How does a binder cover a surface where greasy side chains lie among polar groups and exposed backbone? Burying the first is favorable, but burying the rest strips away water whose hydrogen bonds may need replacing. That is the problem posed by a largely helical site on our target, a helix-turn-helix transcriptional regulator from Eubacteriales.

Target sequence: MTYNDNIKRLREQHGMSQAEVANAIGVSKAAVCGWELGNKTLSIANLCCLADLFLVTTDEILGRRSK

The starting binder is a nanobody: EVQLQASGGGLVQAGGSLRLSCAASGRTFDIFKWAWFRQAPGKEREFVTAIIWSTGSASYTDSVKGRFTISRDNAKNTVYLEMNSLKPEDTAVYYCATGVFSRKGGSKRRRLTSYWGQGTQVTVSS

Every structure and every effect on binding described here comes from computation rather than experiment. Numbering runs sequentially along each chain, not by an antibody scheme.

At the outset, the nanobody uses its framework and all three binding loops, CDR1, CDR2 and CDR3, to reach target residues including His14, Ala24, Leu53 and Leu55. Each variant makes substitutions in the running best, which is initially this starting binder.

## Variant 1

Problem: Is Leu112→Tyr worth making in the binder?

Solution: Probably not; binding is predicted to fall. Leu112 in CDR3 rests against target Leu53, whereas the tyrosine variant cannot be placed reliably. A larger ring with a polar tip may fit this nonpolar contact poorly.

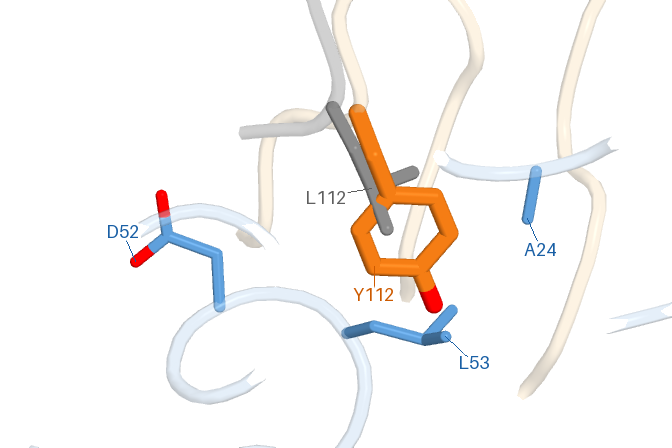
Leu112→Tyr, with the old side chain in gray, the new in orange, and target Ala24, Asp52 and Leu53 in blue. The close-ups each come from a single predicted structure, whose polar contacts are dashed; the text goes by what most predictions agree on, which may be fewer bonds.

## Variant 2

Problem: Does Phe32→Trp + Ala35→Leu cost us any binding?

Solution: Yes, a large loss is predicted. In CDR1, Phe32 lies against target Met16, Ala24 and Leu53, while Ala35 grazes target Leu55. Both substitutions add bulk, so crowding is plausible, but the resulting complex is uncertain and neither can be blamed alone.

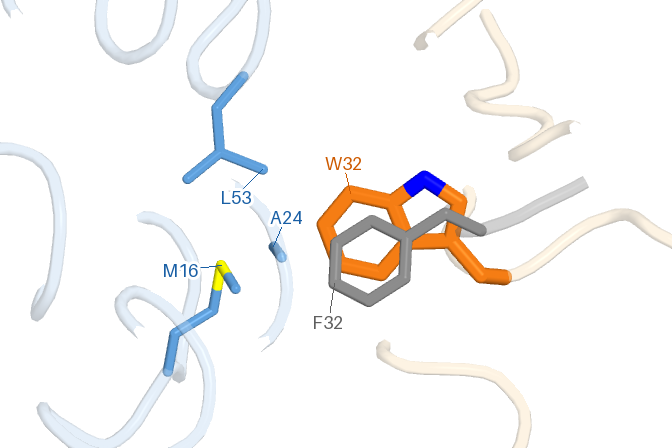
Phe32→Trp beside target Met16, Ala24 and Leu53.

## Variant 3

Problem: Is the Ser59→Lys + Thr98→Ser variant worth pursuing?

Solution: No, it is expected to bind worse. Ser59 in CDR2 hydrogen-bonds to the backbone of target Gln13 and His14, and Thr98 in CDR3 only brushes target Leu55. The variant yields no dependable structure of the complex. Lysine may be too long here, though its effect is not isolated.

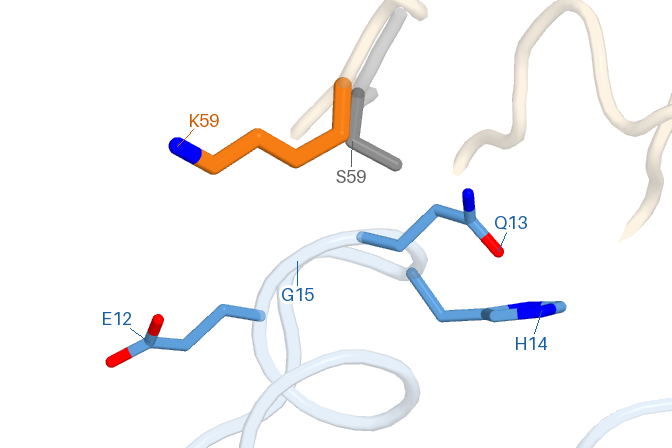
Ser59→Lys beside target Glu12, Gln13, His14 and Gly15.

## Variant 4

Problem: Suppose we try Ala50→Asn. Is it worth it?

Solution: Probably, yes; a gain in binding is predicted. Ala50 in CDR2 scarcely reaches target His14. Asparagine settles against that histidine and hydrogen-bonds to its backbone and side chain. An amide can both donate and accept hydrogen bonds, which likely suits this polar spot. Asn50 joins the running best.

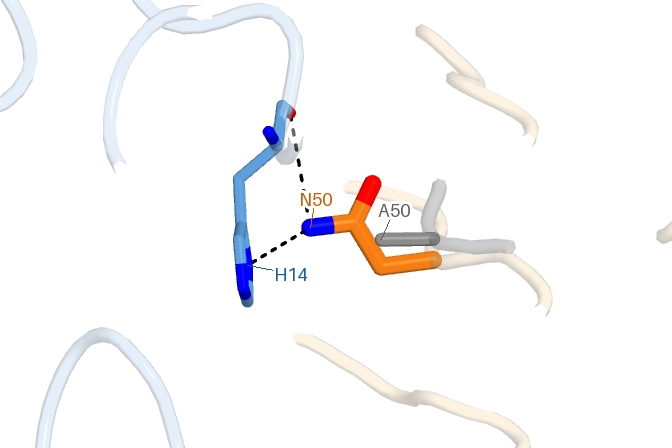
Ala50→Asn beside target His14.

## Variant 5

Problem: Does Asn50→Leu cost us anything in binding?

Solution: Yes, predicted binding drops sharply. Leucine is about the size of asparagine, but its side chain cannot hydrogen-bond to target His14, and the binder's placement becomes doubtful. This suggests that filling the space is not enough without the polar chemistry.

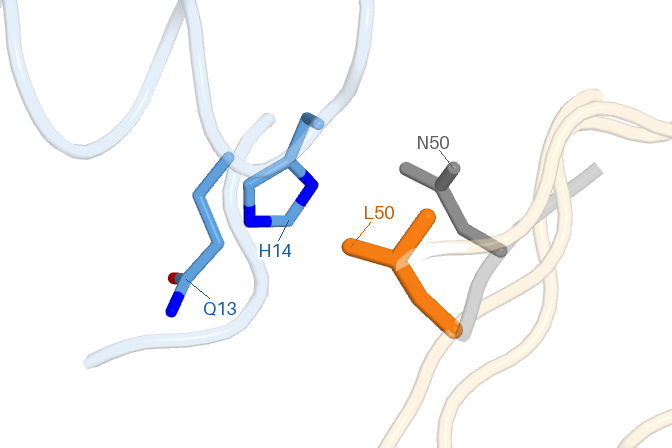
Asn50→Leu beside target Gln13 and His14.

## Variant 6

Problem: Is Lys33→Pro worth pursuing for binding?

Solution: No, it is predicted to bind far worse. Lys33 in CDR1 hydrogen-bonds to target His14 and the backbone of target Leu53, linking separate stretches of the site. With proline, no convincing complex emerges. Proline lacks the amine that makes these bonds and may also distort the binder's backbone.

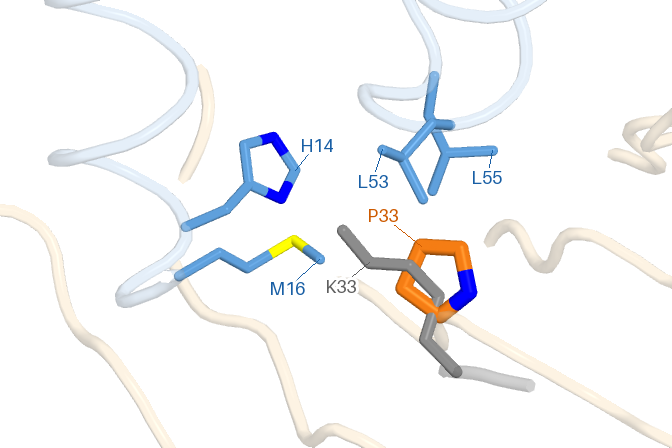
Lys33→Pro among target His14, Met16, Leu53 and Leu55.

## Variant 7

Problem: Would Phe101→Leu + Leu112→Arg be worthwhile?

Solution: Probably not; binding is predicted to fall steeply. Within CDR3, Leu101 preserves phenylalanine's contact with target Ala24, but Arg112 gives up target Leu53 and finds no lasting partner. Trading that nonpolar contact for a charge is a likely cause, although the smaller side chain at 101 could contribute.

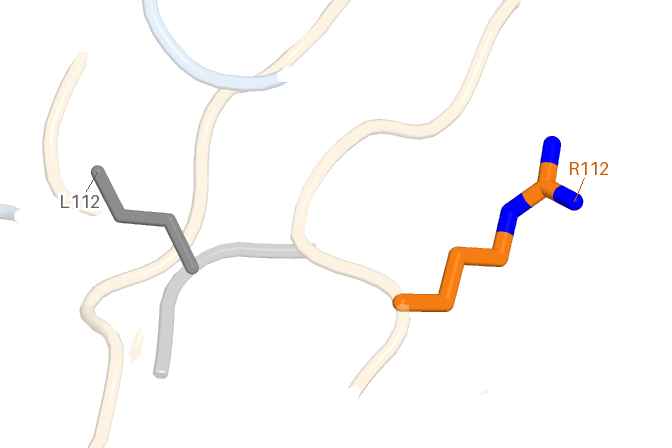
Leu112→Arg, with the old binder overlaid on the new pose and no target residue near enough to draw.

## Variant 8

Problem: Do we give up any binding with Thr98→Asn?

Solution: No, predicted binding holds about level. Threonine and asparagine alike only skim target Leu55, so this CDR3 substitution seems to change little at the interface. The running best keeps Thr98.

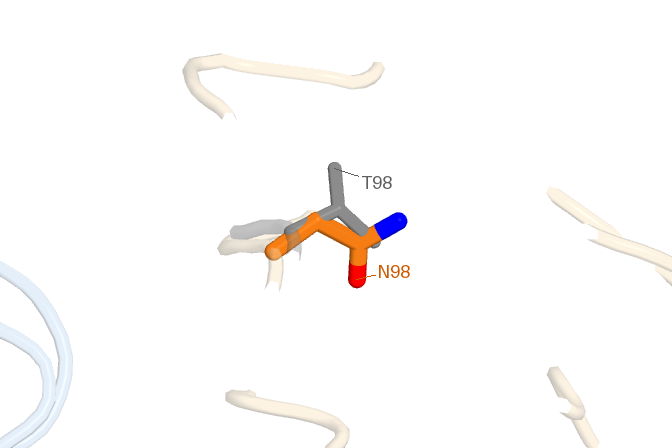
Thr98→Asn, with no target residue close enough to show.

## Variant 9

Problem: Is Ala97→Leu + Leu112→Asn a variant to pursue?

Solution: No, its computed binding is much weaker. In CDR3, Ala97 contacts target Leu55 and Leu112 contacts target Leu53; where their replacements sit is unclear. Leucine might overfill the first contact, or polar asparagine might spoil the second, and this pairing cannot tell us which.

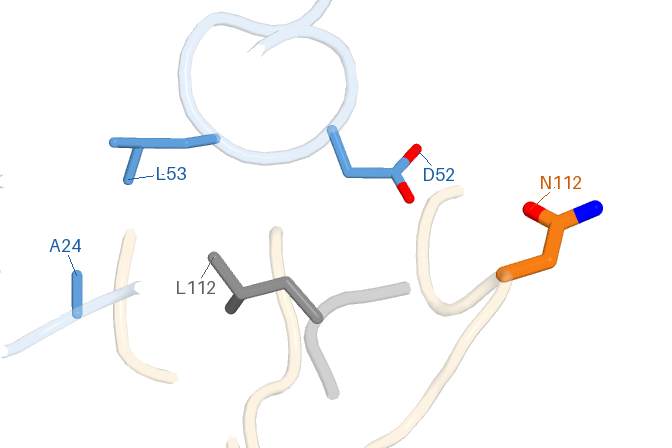
Leu112→Asn, with the variant overlaid on the earlier design's pose, near target Ala24, Asp52 and Leu53.

## Variant 10

Problem: Consider Gly99→Asn for the binder. Is it worth making?

Solution: Probably, yes; binding is predicted to improve. Gly99 in CDR3 has no consistent contact with the target. Asparagine hydrogen-bonds to the backbone of target Asp52 and lies against target Leu53 and Leu55, apparently filling unused space while satisfying a polar group. Binder Arg109 also gains a hydrogen bond to the backbone of target Ile25. The running best now carries Asn50 and Asn99.

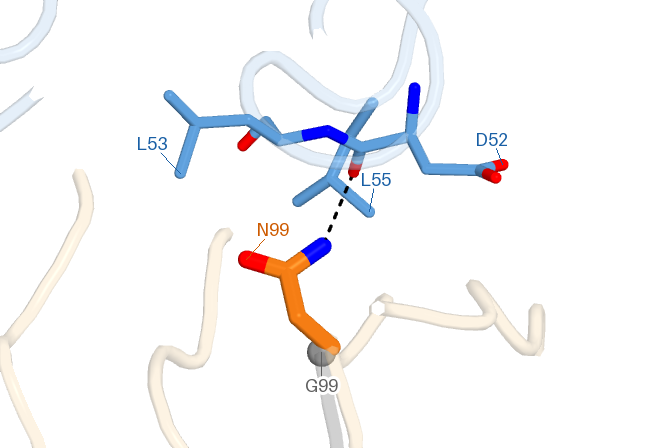
Gly99→Asn beside target Asp52, Leu53 and Leu55.

## Variant 11

Problem: Does Asn99→Lys + Ser114→Asn carry a cost in binding?

Solution: Yes, a heavy loss is expected. These CDR3 substitutions replace both the asparagine just gained and a serine that hydrogen-bonds to target Asp52. No trustworthy arrangement is found for the variant. Lysine's charge might seem suited to an aspartate, but its length may not fit, and either substitution could be responsible.

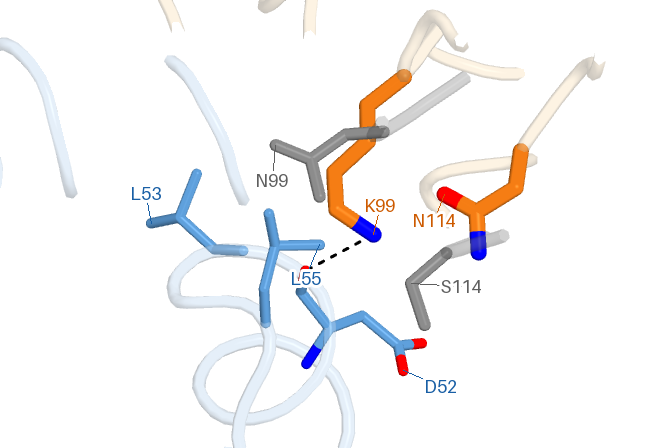
Asn99→Lys + Ser114→Asn near target Asp52, Leu53 and Leu55.

## Variant 12

Problem: Is the Ser59→Asp variant worth following up?

Solution: No, it is predicted to bind less well. In the running best, Ser59 touches target His14 and hydrogen-bonds to the backbone of target Gln13. Aspartate touches target His14 and Gly15 but loses the bond. Elsewhere, binder Glu44 gains packing against target Arg65, and binder Asn99 exchanges packing against target Leu53 for a backbone hydrogen bond. Aspartate's added size or charge may be unwelcome.

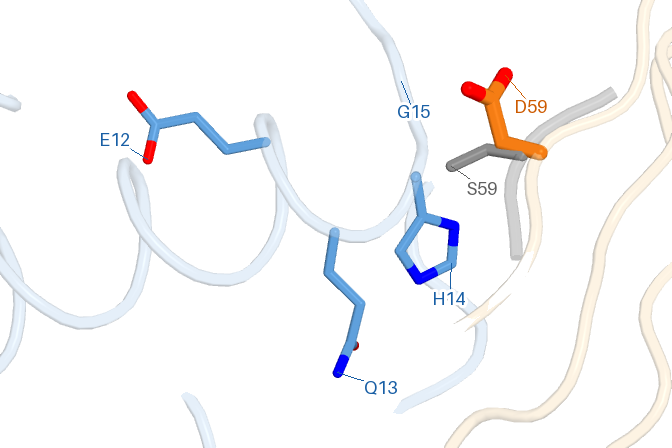
Ser59→Asp alongside target Glu12 through Gly15.

## Variant 13

Problem: What about Ser59→Ala: is it worth it?

Solution: Not for binding; essentially no change is expected. Alanine stays against target His14 and drops the hydrogen bond to target Gln13, so that bond appears dispensable. Smallness may matter more at this position. Ser59 stays in the running best.

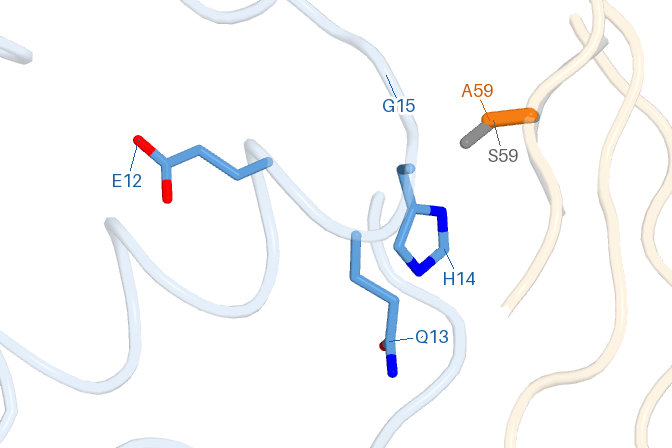
Ser59→Ala alongside target Glu12 through Gly15.

## Variant 14

Problem: Does Ala58→Thr + Ser114→Val cost us any binding?

Solution: No, a gain is predicted. Binder position 58 in CDR2 has no persistent target contact before or after. In CDR3, Val114 trades serine's hydrogen bond to target Asp52 for packing against target Asp52 and Leu55. The shifts at binder Glu44 and Asn99 recur, but they also accompany the loss in variant 12. Extra nonpolar cover for target Leu55 is a plausible explanation, though valine is not tested alone. Both substitutions enter the running best.

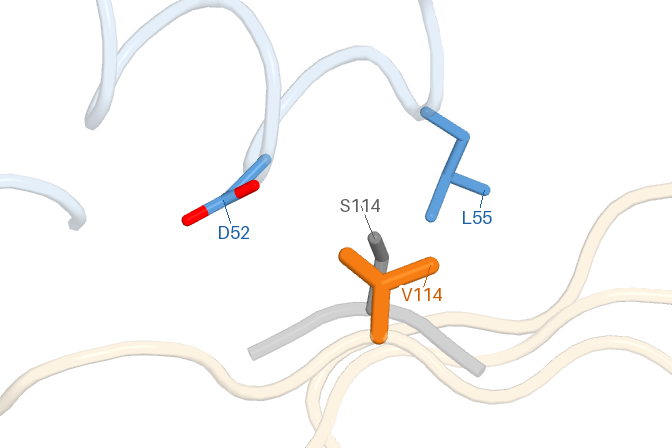
Ser114→Val beside target Asp52 and Leu55.

## Variant 15

Problem: Is Asn50→His worth pursuing?

Solution: No, modelled binding is far worse. Histidine still touches target His14 but makes none of asparagine's hydrogen bonds. Binder Glu44 and Ala97 lose their packing against target Arg65 and Leu55, respectively, and binder Arg109 loses its bond to target Ile25, while binder Arg110 gains one to the backbone of target Asn23. The bulkier ring may nudge the whole interface out of position.

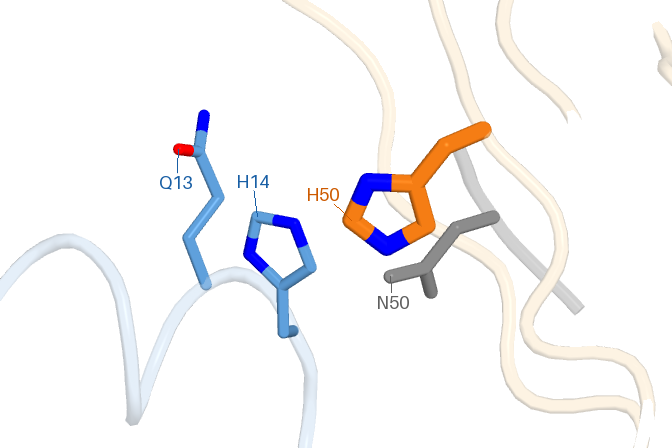
Asn50→His beside target Gln13 and His14.

## Variant 16

Problem: Would Ser59→Met be worth making?

Solution: Probably not; weaker binding is predicted. Like aspartate, methionine contacts target His14 and Gly15 without bonding to target Gln13. Because methionine is uncharged, and alanine does without that bond harmlessly, excess size is the simplest reading of all the results here.

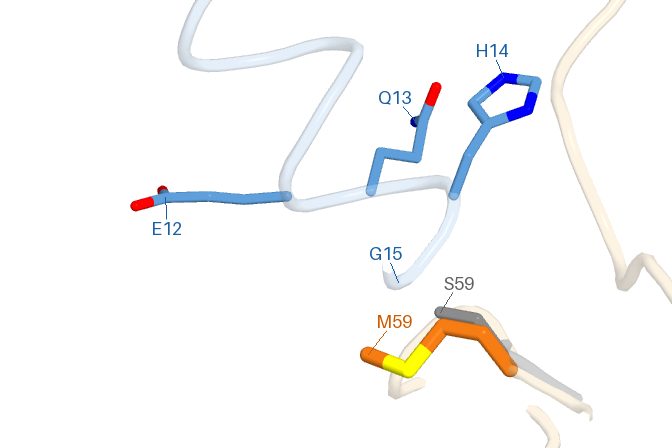
Ser59→Met alongside target Glu12 through Gly15.

## What this target wants

The overall best is variant 14, carrying Ala50→Asn + Ala58→Thr + Gly99→Asn + Ser114→Val. It is predicted to bind far better than the start, and its interface is modelled with confidence.

Final sequence: EVQLQASGGGLVQAGGSLRLSCAASGRTFDIFKWAWFRQAPGKEREFVTNIIWSTGSTSYTDSVKGRFTISRDNAKNTVYLEMNSLKPEDTAVYYCATNVFSRKGGSKRRRLTVYWGQGTQVTVSS

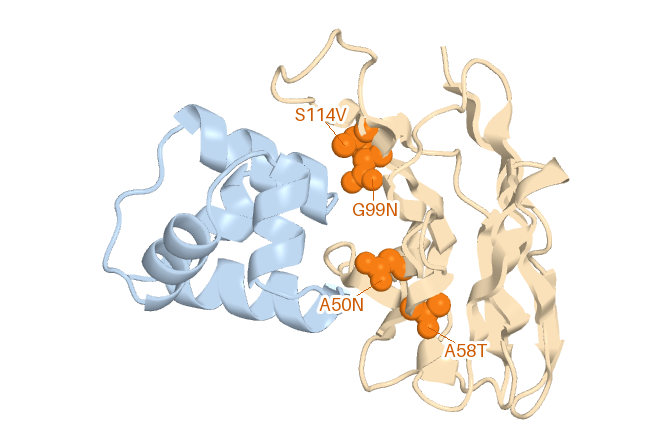
The whole final complex, with the target in pale blue, the binder in pale orange, and side chains that differ from the start as orange spheres.

The predictions favor well-placed hydrogen-bonding side chains: binder Lys33 and Asn50 at target His14, and binder Asn99 at the backbone of target Asp52 and Leu53. Further polar links join binder Arg109 to target Ile25 and Asn46, and binder Glu44 to target Arg65 through a salt bridge.

They also favor nonpolar cover, with binder Phe32, Phe101 and Leu112 over the target patch of Met16, Ala24 and Leu53, and binder Phe37, Ala97, Val114 and Trp116 around target Leu55. Binder Phe47 lies against target Gln13 and His14. Most of these roles are inferred from contacts rather than isolated substitutions.

For predicted binding, keep binder position 59 small, and avoid leucine or histidine at 50, proline at 33 and tyrosine at 112. Paired substitutions warn, less firmly, against charged or polar residues at 112, lysine at 99, and added bulk at 32, 35 and 97.